Reading a nanobody interface on the ribonuclease VapC

The target is the ribonuclease VapC from an Actinomycetes bacterium, and the binder is a nanobody of 126 residues.

Target sequence: MIIYCDSSVLLKRVLDEAGAAEFRSQFQGFIDGGTALATSALGELEVSRVCRRHFGDEGLEDARAALEDIAIMAVSDAILRNAADIPHRHLRSADAIHVASAFTLRADLVLTEDRQMRTACEELGLPVG

Starting nanobody: EVQLQASGGGLVQAGGSLRLSCAASGRTNKIATIAWFRQAPGKEREFVTAIIWINGSTSYTDSVKGRFTISRDNAKNTVYLEMNSLKPEDTAVYYCATGRYFDYSRLSDPDFYDYWGQGTQVTVSS

Predicted structure:
């Protein structure tokens, strides 16, 4: 089972948001069960930028924690072309890169809270959680 | 960050077999892809095979398909290369390399990999 996570989902591992404790428990269950977890290099960048904004220079450690046990897919030229070709009219570039990455990985599940990304995944036959 | 130790090379007769190992240490949670490259004297380094860590997907150069098998042991952070039906043309120094990202389109590109092990010599005699 391969799960693709966008940055907002990964950030729940290190930010105090509503529902974070429940999410961390569920996420730890995936790790303990040996579930394969991935994001893109864009997701890594997004996590790192948010952590630096919230925690300053020390945020690099929080970014590492958010990305622990997460495989990172490069953003290749093919990913960018596939992202550009997603027909969803209102899907923004960053979300399109995430959707194209999850599709290329053949993820069994996509974890995201973004409504446009969820809709695009469903249209492509990618299950969302 | 990541150190790689390649081992298992040696001298073998044509048709023989060898098993190479690539053991990773250091920040091993940064490993996304491990690849084997080889370099014969006077030739450029060439791609042999790679494995993507997360799902075990493999790629092989055409000349080794059906003869070589790459595999991994996640618990030991080690990759193996089983080499069968060896030919004199397989004689080379074999290098393992790793990168922190995976990219299905660049597995054969040596510039894609961040860390390189010291090589191990494989010599196949006629």
């Amino acid at each position: 089972m391969i799960i693709y996570c966008d940055s907002s989902v990964l950030l729940k591992r290190v930010l105090d948001e509503a529902g974070a404790a429940e999410f961390r428990s569920q996420f730890q269950g995936f790790i303990d069960g040996g579930t394969a977890l991935a994001t893109s290099a864009l997701g890594e960048l997004e996590v790192s930028r948010v952590c630096r904004r919230h925690f300053g220079d020390e945020g690099l450690e929080d970014a590492r924690a958010a990305l622990e046990d997460i495989a990172i897919m490069a953003v290749s030229d093919a990913i960018l072309r596939n992202a550009a070709d997603i027909p969803h009219r209102h899907l923004r570039s960053a979300d399109a890169i995430h959707v194209a990455s999850a599709f290329t990985l053949r993820a069994d599940l996509v974890l995201t809270e973004d409504r446009q990304m969820r809709t695009a995944c469903e249209e492509l036959g990618l299950p969302v959680g | 960050e990541v150190q790689l130790q390649a081992s298992g090379g040696g001298l073998v007769q044509a048709g023989g077999s060898l098993r190479l190992s690539c053991a990773a240490s250091g920040r091993t949670n940064k490993i996304a892809t491990i690849a084997w490259f080889r370099q014969a004297p006077g030739k450029e380094r060439e791609f042999v095979t790679a494995i993507i860590w997360i799902n075990g997907s493999t790629s092989y150069t055409d000349s080794v398909k059906g003869r070589f098998t790459i595999s991994r042991d996640n618990a030991k952070n080690t990759v193996y290369l089983e080499m069968n039906s060896l030919k004199p043309e397989d004689t080379a120094v074999y290098y393992c390399a790793t990168g922190r990202y995976f990219d299905y389109s660049r597995l054969s590109d040596p510039d894609f990999y961040d860390y390189w092990g010291q090589g191990t010599q494989v010599t196949v005699s006629s």

Positions are numbered sequentially along each chain, not by an antibody scheme. Every structure and every effect described here is a computed prediction, not a measurement.

The site centres on a target strand, A71 to M73, and the following A74, with A36 and A38 on another strand and A41, E44, T104 and L105 in helices. In the binder's CDR3 loop, R100 forms a salt bridge with target E44, and Y101 hydrogen-bonds to it. Binder F102, D103 and Y104 lie along the site, as does I54 of CDR2. Each variant is made from the baseline, the best design so far, and compared with it.

Q: What happens on changing N to S at position 29, in CDR1?

A: The change is predicted to be neutral, so the baseline stays. The asparagine has no steady contact, and the serine only grazes target E68, which suggests that little is at stake.

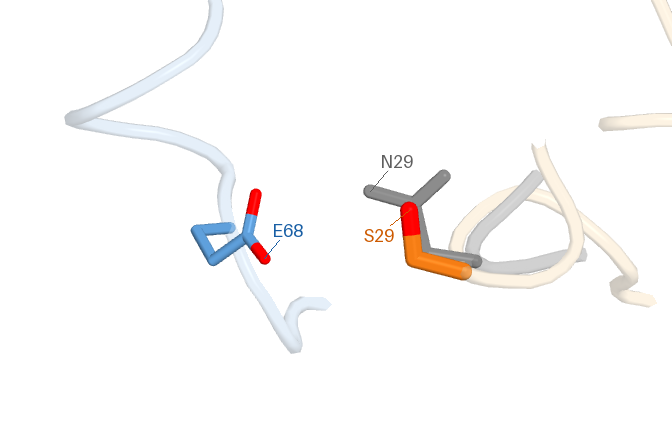
N to S at position 29 near target E68, with the old side chain gray, the new one orange and target residues blue. Each close-up shows one of several predicted models, with close polar atoms joined by dashes; only those that persist from model to model count as bonds in the text.

Q: What about R to K at position 100 with Y to D at position 101, both in CDR3?

A: This variant is predicted to bind far worse. It cannot be placed on the target with confidence, so its contacts are unknown. Aspartate removes a ring that rests on target A41, I72 and A74 and may repel target E44, but either change could be responsible.

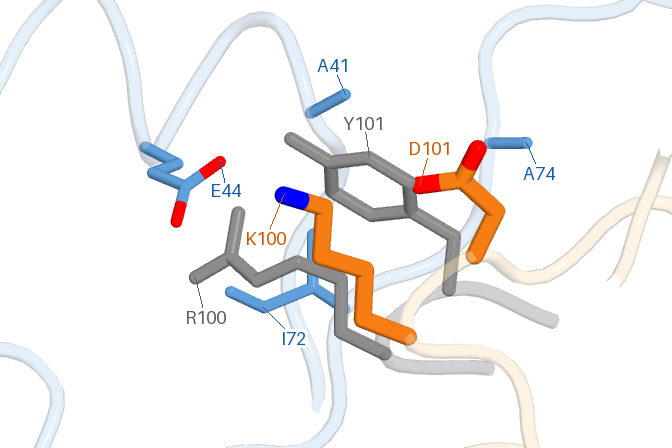
R to K at position 100 and Y to D at position 101, laid onto the earlier pose, with target A41, E44, I72 and A74.

Q: How does F to M at position 102, in CDR3, fare?

A: It is predicted to be neutral. Like phenylalanine, methionine nestles against target A71, I72, M73 and L105 and keeps backbone hydrogen bonds with target I72 and A74. A large greasy side chain seems to suffice. New hydrogen bonds from binder N29 and N55 bring no net gain.

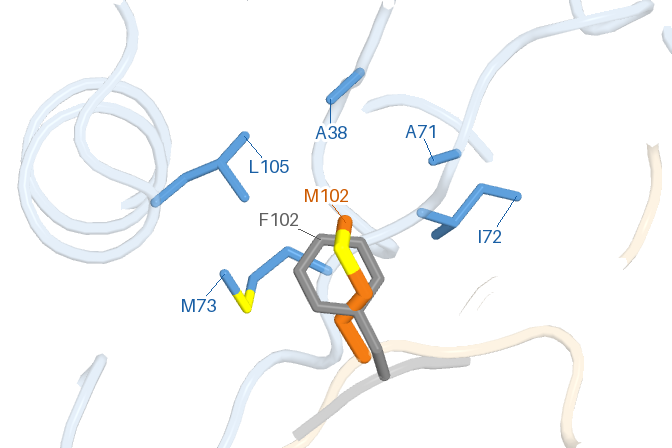
F to M at position 102, with target A38, A71, I72, M73 and L105.

Q: And R to F at position 100 together with F to M at position 102?

A: Predicted binding is about the same. M102 again keeps the contacts of phenylalanine, while F100 gives up the salt bridge to target E44 and just brushes target I72. Binder Y104 also leaves target M73. The salt bridge appears dispensable.

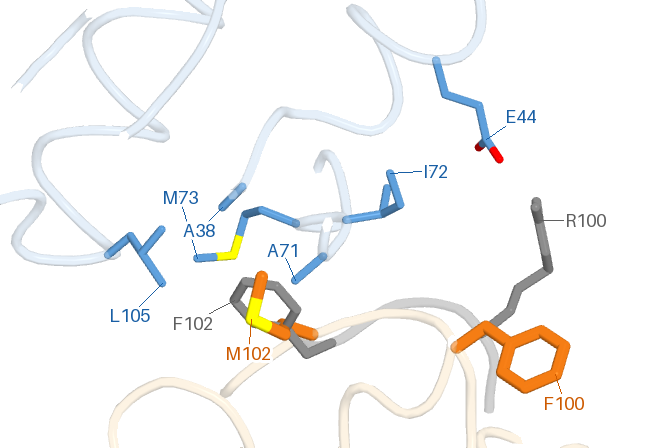
R to F at position 100 and F to M at position 102, with target A38, E44, A71, I72, M73 and L105.

Q: What follows from Y to R at position 104, in CDR3?

A: The change is predicted to be strongly deleterious. Tyrosine lies against target M73 and T104, whereas arginine finds no lasting contact. A flexible, charged side chain is probably a poor substitute for a flat ring on this largely nonpolar surface.

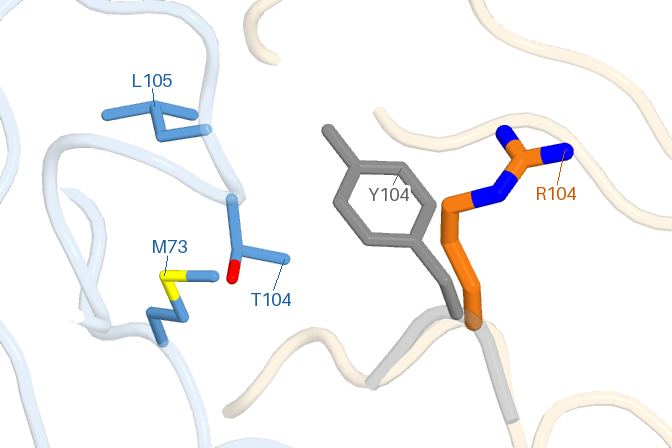
Y to R at position 104, with target M73, T104 and L105.

Q: What about A to G at position 32, in CDR1, with S to E at position 105, in CDR3?

A: The pair is predicted to be beneficial and becomes the baseline. Position 32 makes no steady contact before or after, and position 105 only extends its light touch from target S76 to A78 as well. These contacts do not explain the gain, and neither change can be credited alone.

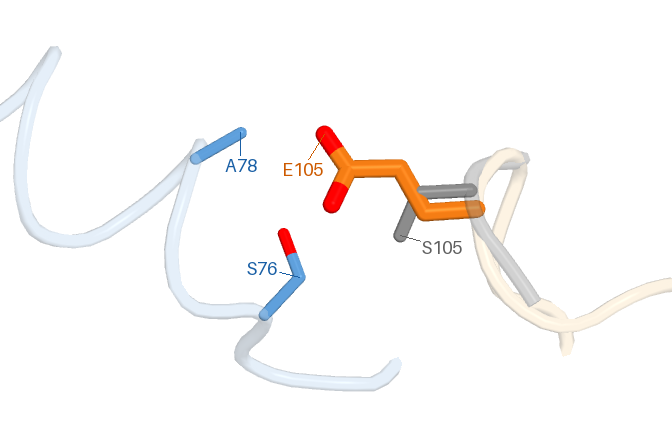
S to E at position 105, with target S76 and A78.

Q: How do N to D at position 55, in CDR2, and E to D at position 105 fare together?

A: They are predicted to be neutral. Position 55 still skims target I2 but no longer target L105, and the shorter acid at 105 still skims target S76 and A78. Both positions seem to sit at a tolerant rim.

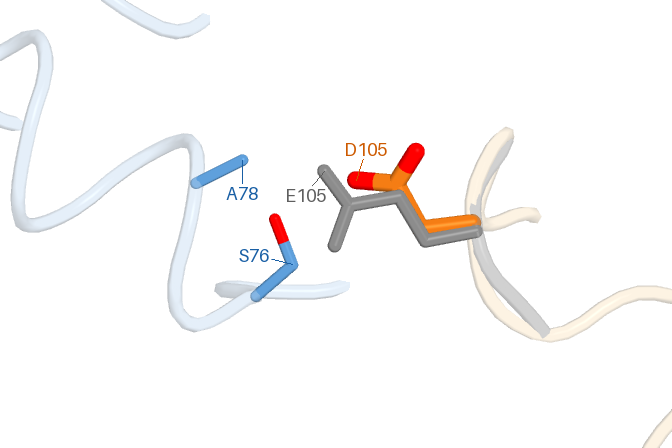
E to D at position 105, with target S76 and A78.

Q: What does N to S at position 29 do on this baseline?

A: No real difference is predicted. Asparagine now lightly touches target E68 and D69, and serine only D69, so the contact lost is faint.

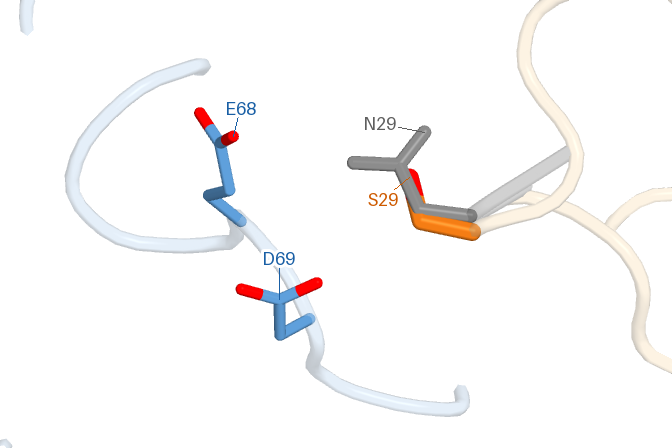
N to S at position 29, with target E68 and D69.

Q: What happens with R to Y at position 100?

A: Binding is predicted to hold level, and the baseline stays. Tyrosine replaces the salt bridge with a hydrogen bond to target E44 and leans on target E44 and I72, while binder Y101 picks up target A41. These contacts may offset the lost charge pairing.

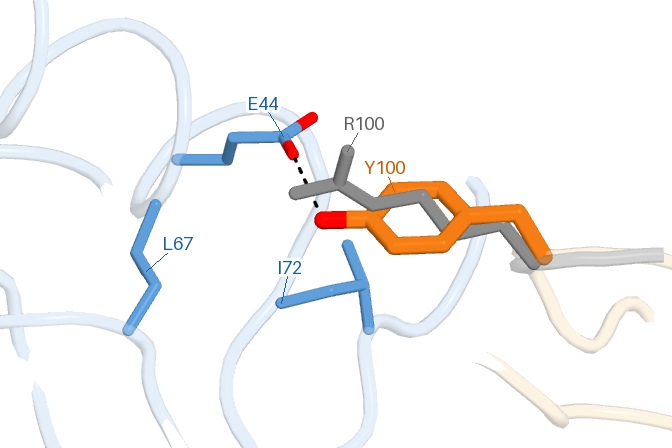
R to Y at position 100, with target E44, L67 and I72.

Q: What about K to G at position 30, in CDR1?

A: This variant is predicted to bind better and is carried forward. Lysine has no steady contact, and glycine only grazes target I70, but other residues shift. Binder N29 gains a backbone hydrogen bond with target D69, and binder R100 trades its salt bridge for hydrogen bonds to the backbone of target L67 and I70. Glycine's small size and flexibility may let CDR1 settle closer.

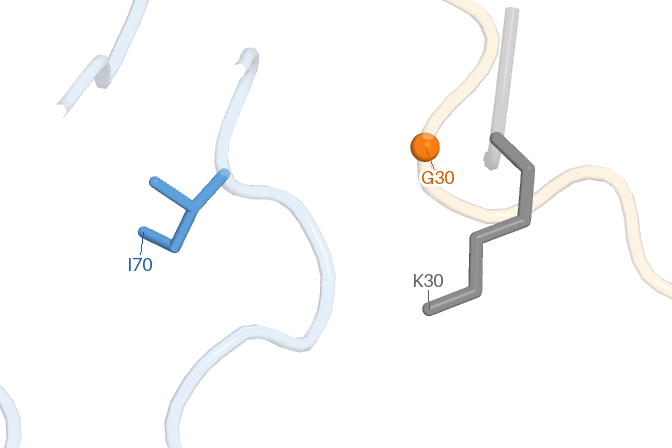
K to G at position 30, with target I70.

Q: How does F to N at position 102 fare?

A: Far worse binding is predicted. Asparagine keeps both backbone hydrogen bonds, adds another to the backbone of target I72 and still meets target M73, but it loses the packing on target A71, I72 and L105. Binder N29 and R100 lose their newly gained bonds, R100 returns to target E44, and binder E105 nears the like-charged target D77. An extra polar bond apparently cannot replace hydrophobic bulk.

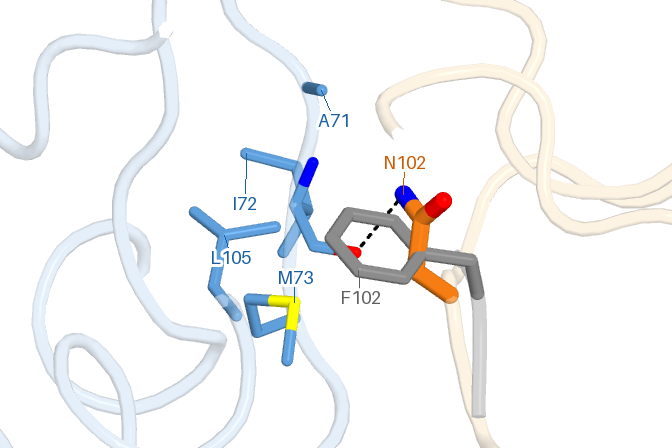
F to N at position 102, with target A71, I72, M73 and L105.

Q: And F to G at position 102?

A: It is predicted to be strongly deleterious. The backbone bonds with target I72 and A74 survive, but all side-chain packing at this position goes, as does the bond from binder N29 to target D69. With methionine tolerated and asparagine not, the likely lesson is that this patch needs a large nonpolar cover.

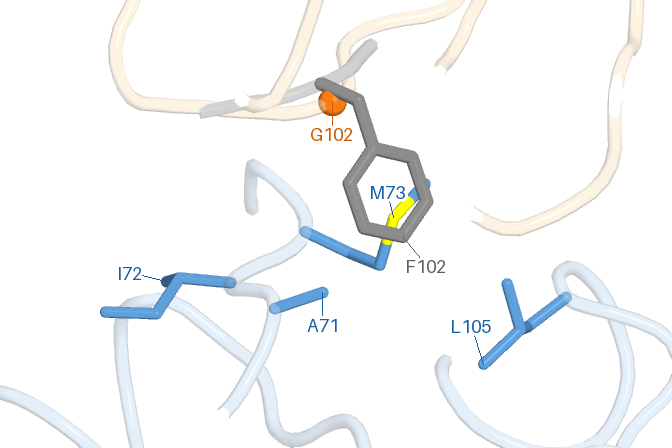
F to G at position 102, with target A71, I72, M73 and L105.

Q: What follows from N to K at position 29?

A: The variant is predicted to bind worse. Lysine rests against target I31 and D69, but the backbone bond with D69 disappears and binder I54 lifts off target A38 and A71. Binder R27 gains a salt bridge with target E68, and binder R100 a backbone bond with target I72, without making up the loss. The long side chain may nudge the nanobody out of position.

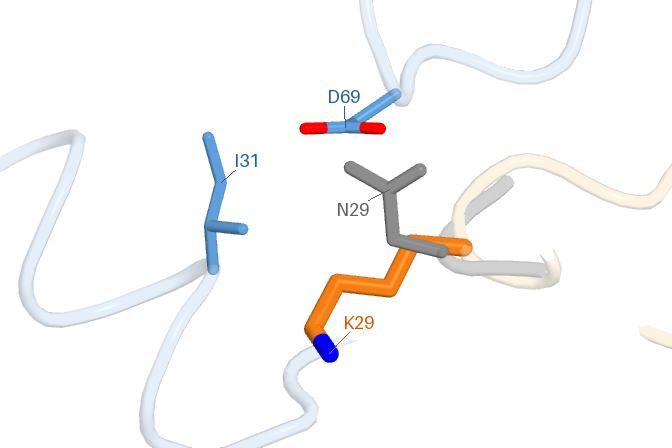
N to K at position 29, with the old binder laid onto the new pose beside target I31 and D69.

Q: What about S to V at position 57, in CDR2?

A: The prediction is beneficial, and this becomes the baseline. Neither residue touches the target steadily, so the contacts offer no explanation. Valine favors extended backbone and might steady CDR2, but that is conjecture.

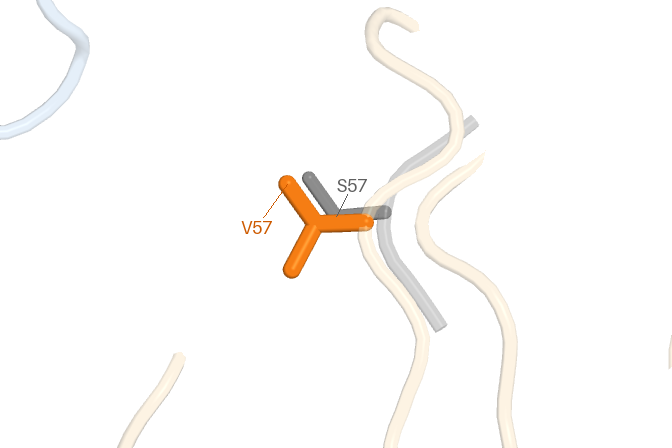
S to V at position 57, with no target residue close enough to be drawn.

Q: What happens with D to E at position 103, in CDR3?

A: It is predicted to be deleterious. Both acids sit against target A74, but binder R27 loses its packing on target R64, and binder N29 its backbone bond with target D69. The extra length may shift the pose enough to loosen CDR1.

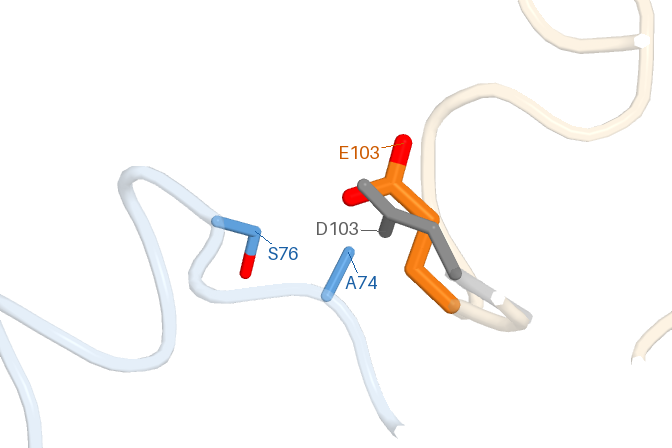
D to E at position 103, with target A74 and S76.

Q: How does R to I at position 100 fare?

A: Predicted binding is worse. Isoleucine cannot make arginine's hydrogen bonds to the backbone of target L67 and I70, and it scarcely reaches target I72. CDR1 also loses its packing on target R64 and its bond with target D69. Phenylalanine and tyrosine were tolerated before those arginine bonds formed, so the cost may reflect either the newer arrangement or isoleucine's short, branched shape.

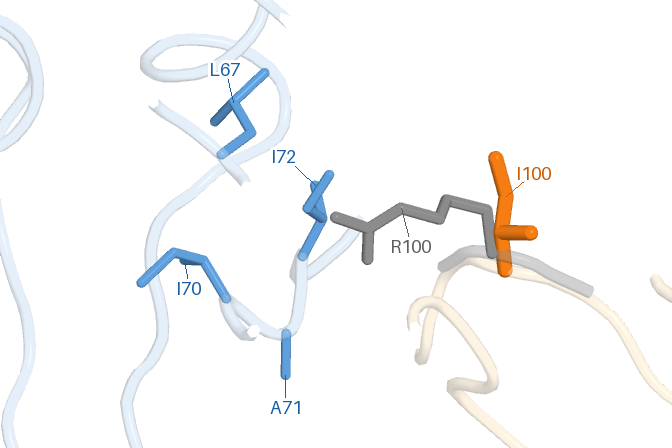
R to I at position 100, with target L67, I70, A71 and I72.

The best design carries K to G at position 30, A to G at position 32, S to V at position 57 and S to E at position 105. It is predicted to bind far better than the start, with a confidently modelled interface.

Final nanobody: EVQLQASGGGLVQAGGSLRLSCAASGRTNGIGTIAWFRQAPGKEREFVTAIIWINGVTSYTDSVKGRFTISRDNAKNTVYLEMNSLKPEDTAVYYCATGRYFDYERLSDPDFYDYWGQGTQVTVSS

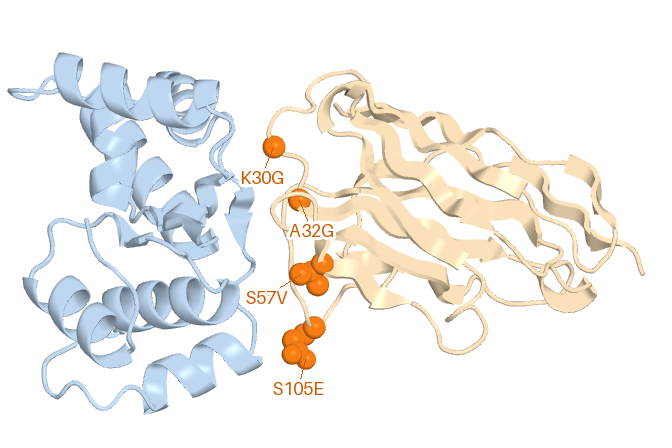
The final complex, with the target pale blue, the binder pale orange and side chains that differ from the start as orange spheres.

The predictions favor a CDR3 that pairs its backbone with target I72 and A74 and covers the nonpolar surface alongside. Binder position 102 needs a large hydrophobic side chain, phenylalanine or methionine, and position 104 favors tyrosine over arginine. Aspartate suits binder position 103, and arginine at 100 reaches the backbone of target L67 and I70. Binder Y101 and I54 also line the interface, though neither is tested alone.

Around that core, the predictions favor glycine at binder position 30, with N29 bonded to target D69, and valine at 57, while G32 and E105 are supported only as a pair. They argue against asparagine or glycine at binder position 102, arginine at 104, glutamate at 103, isoleucine at 100, lysine at 29, and the combination of K100 with D101.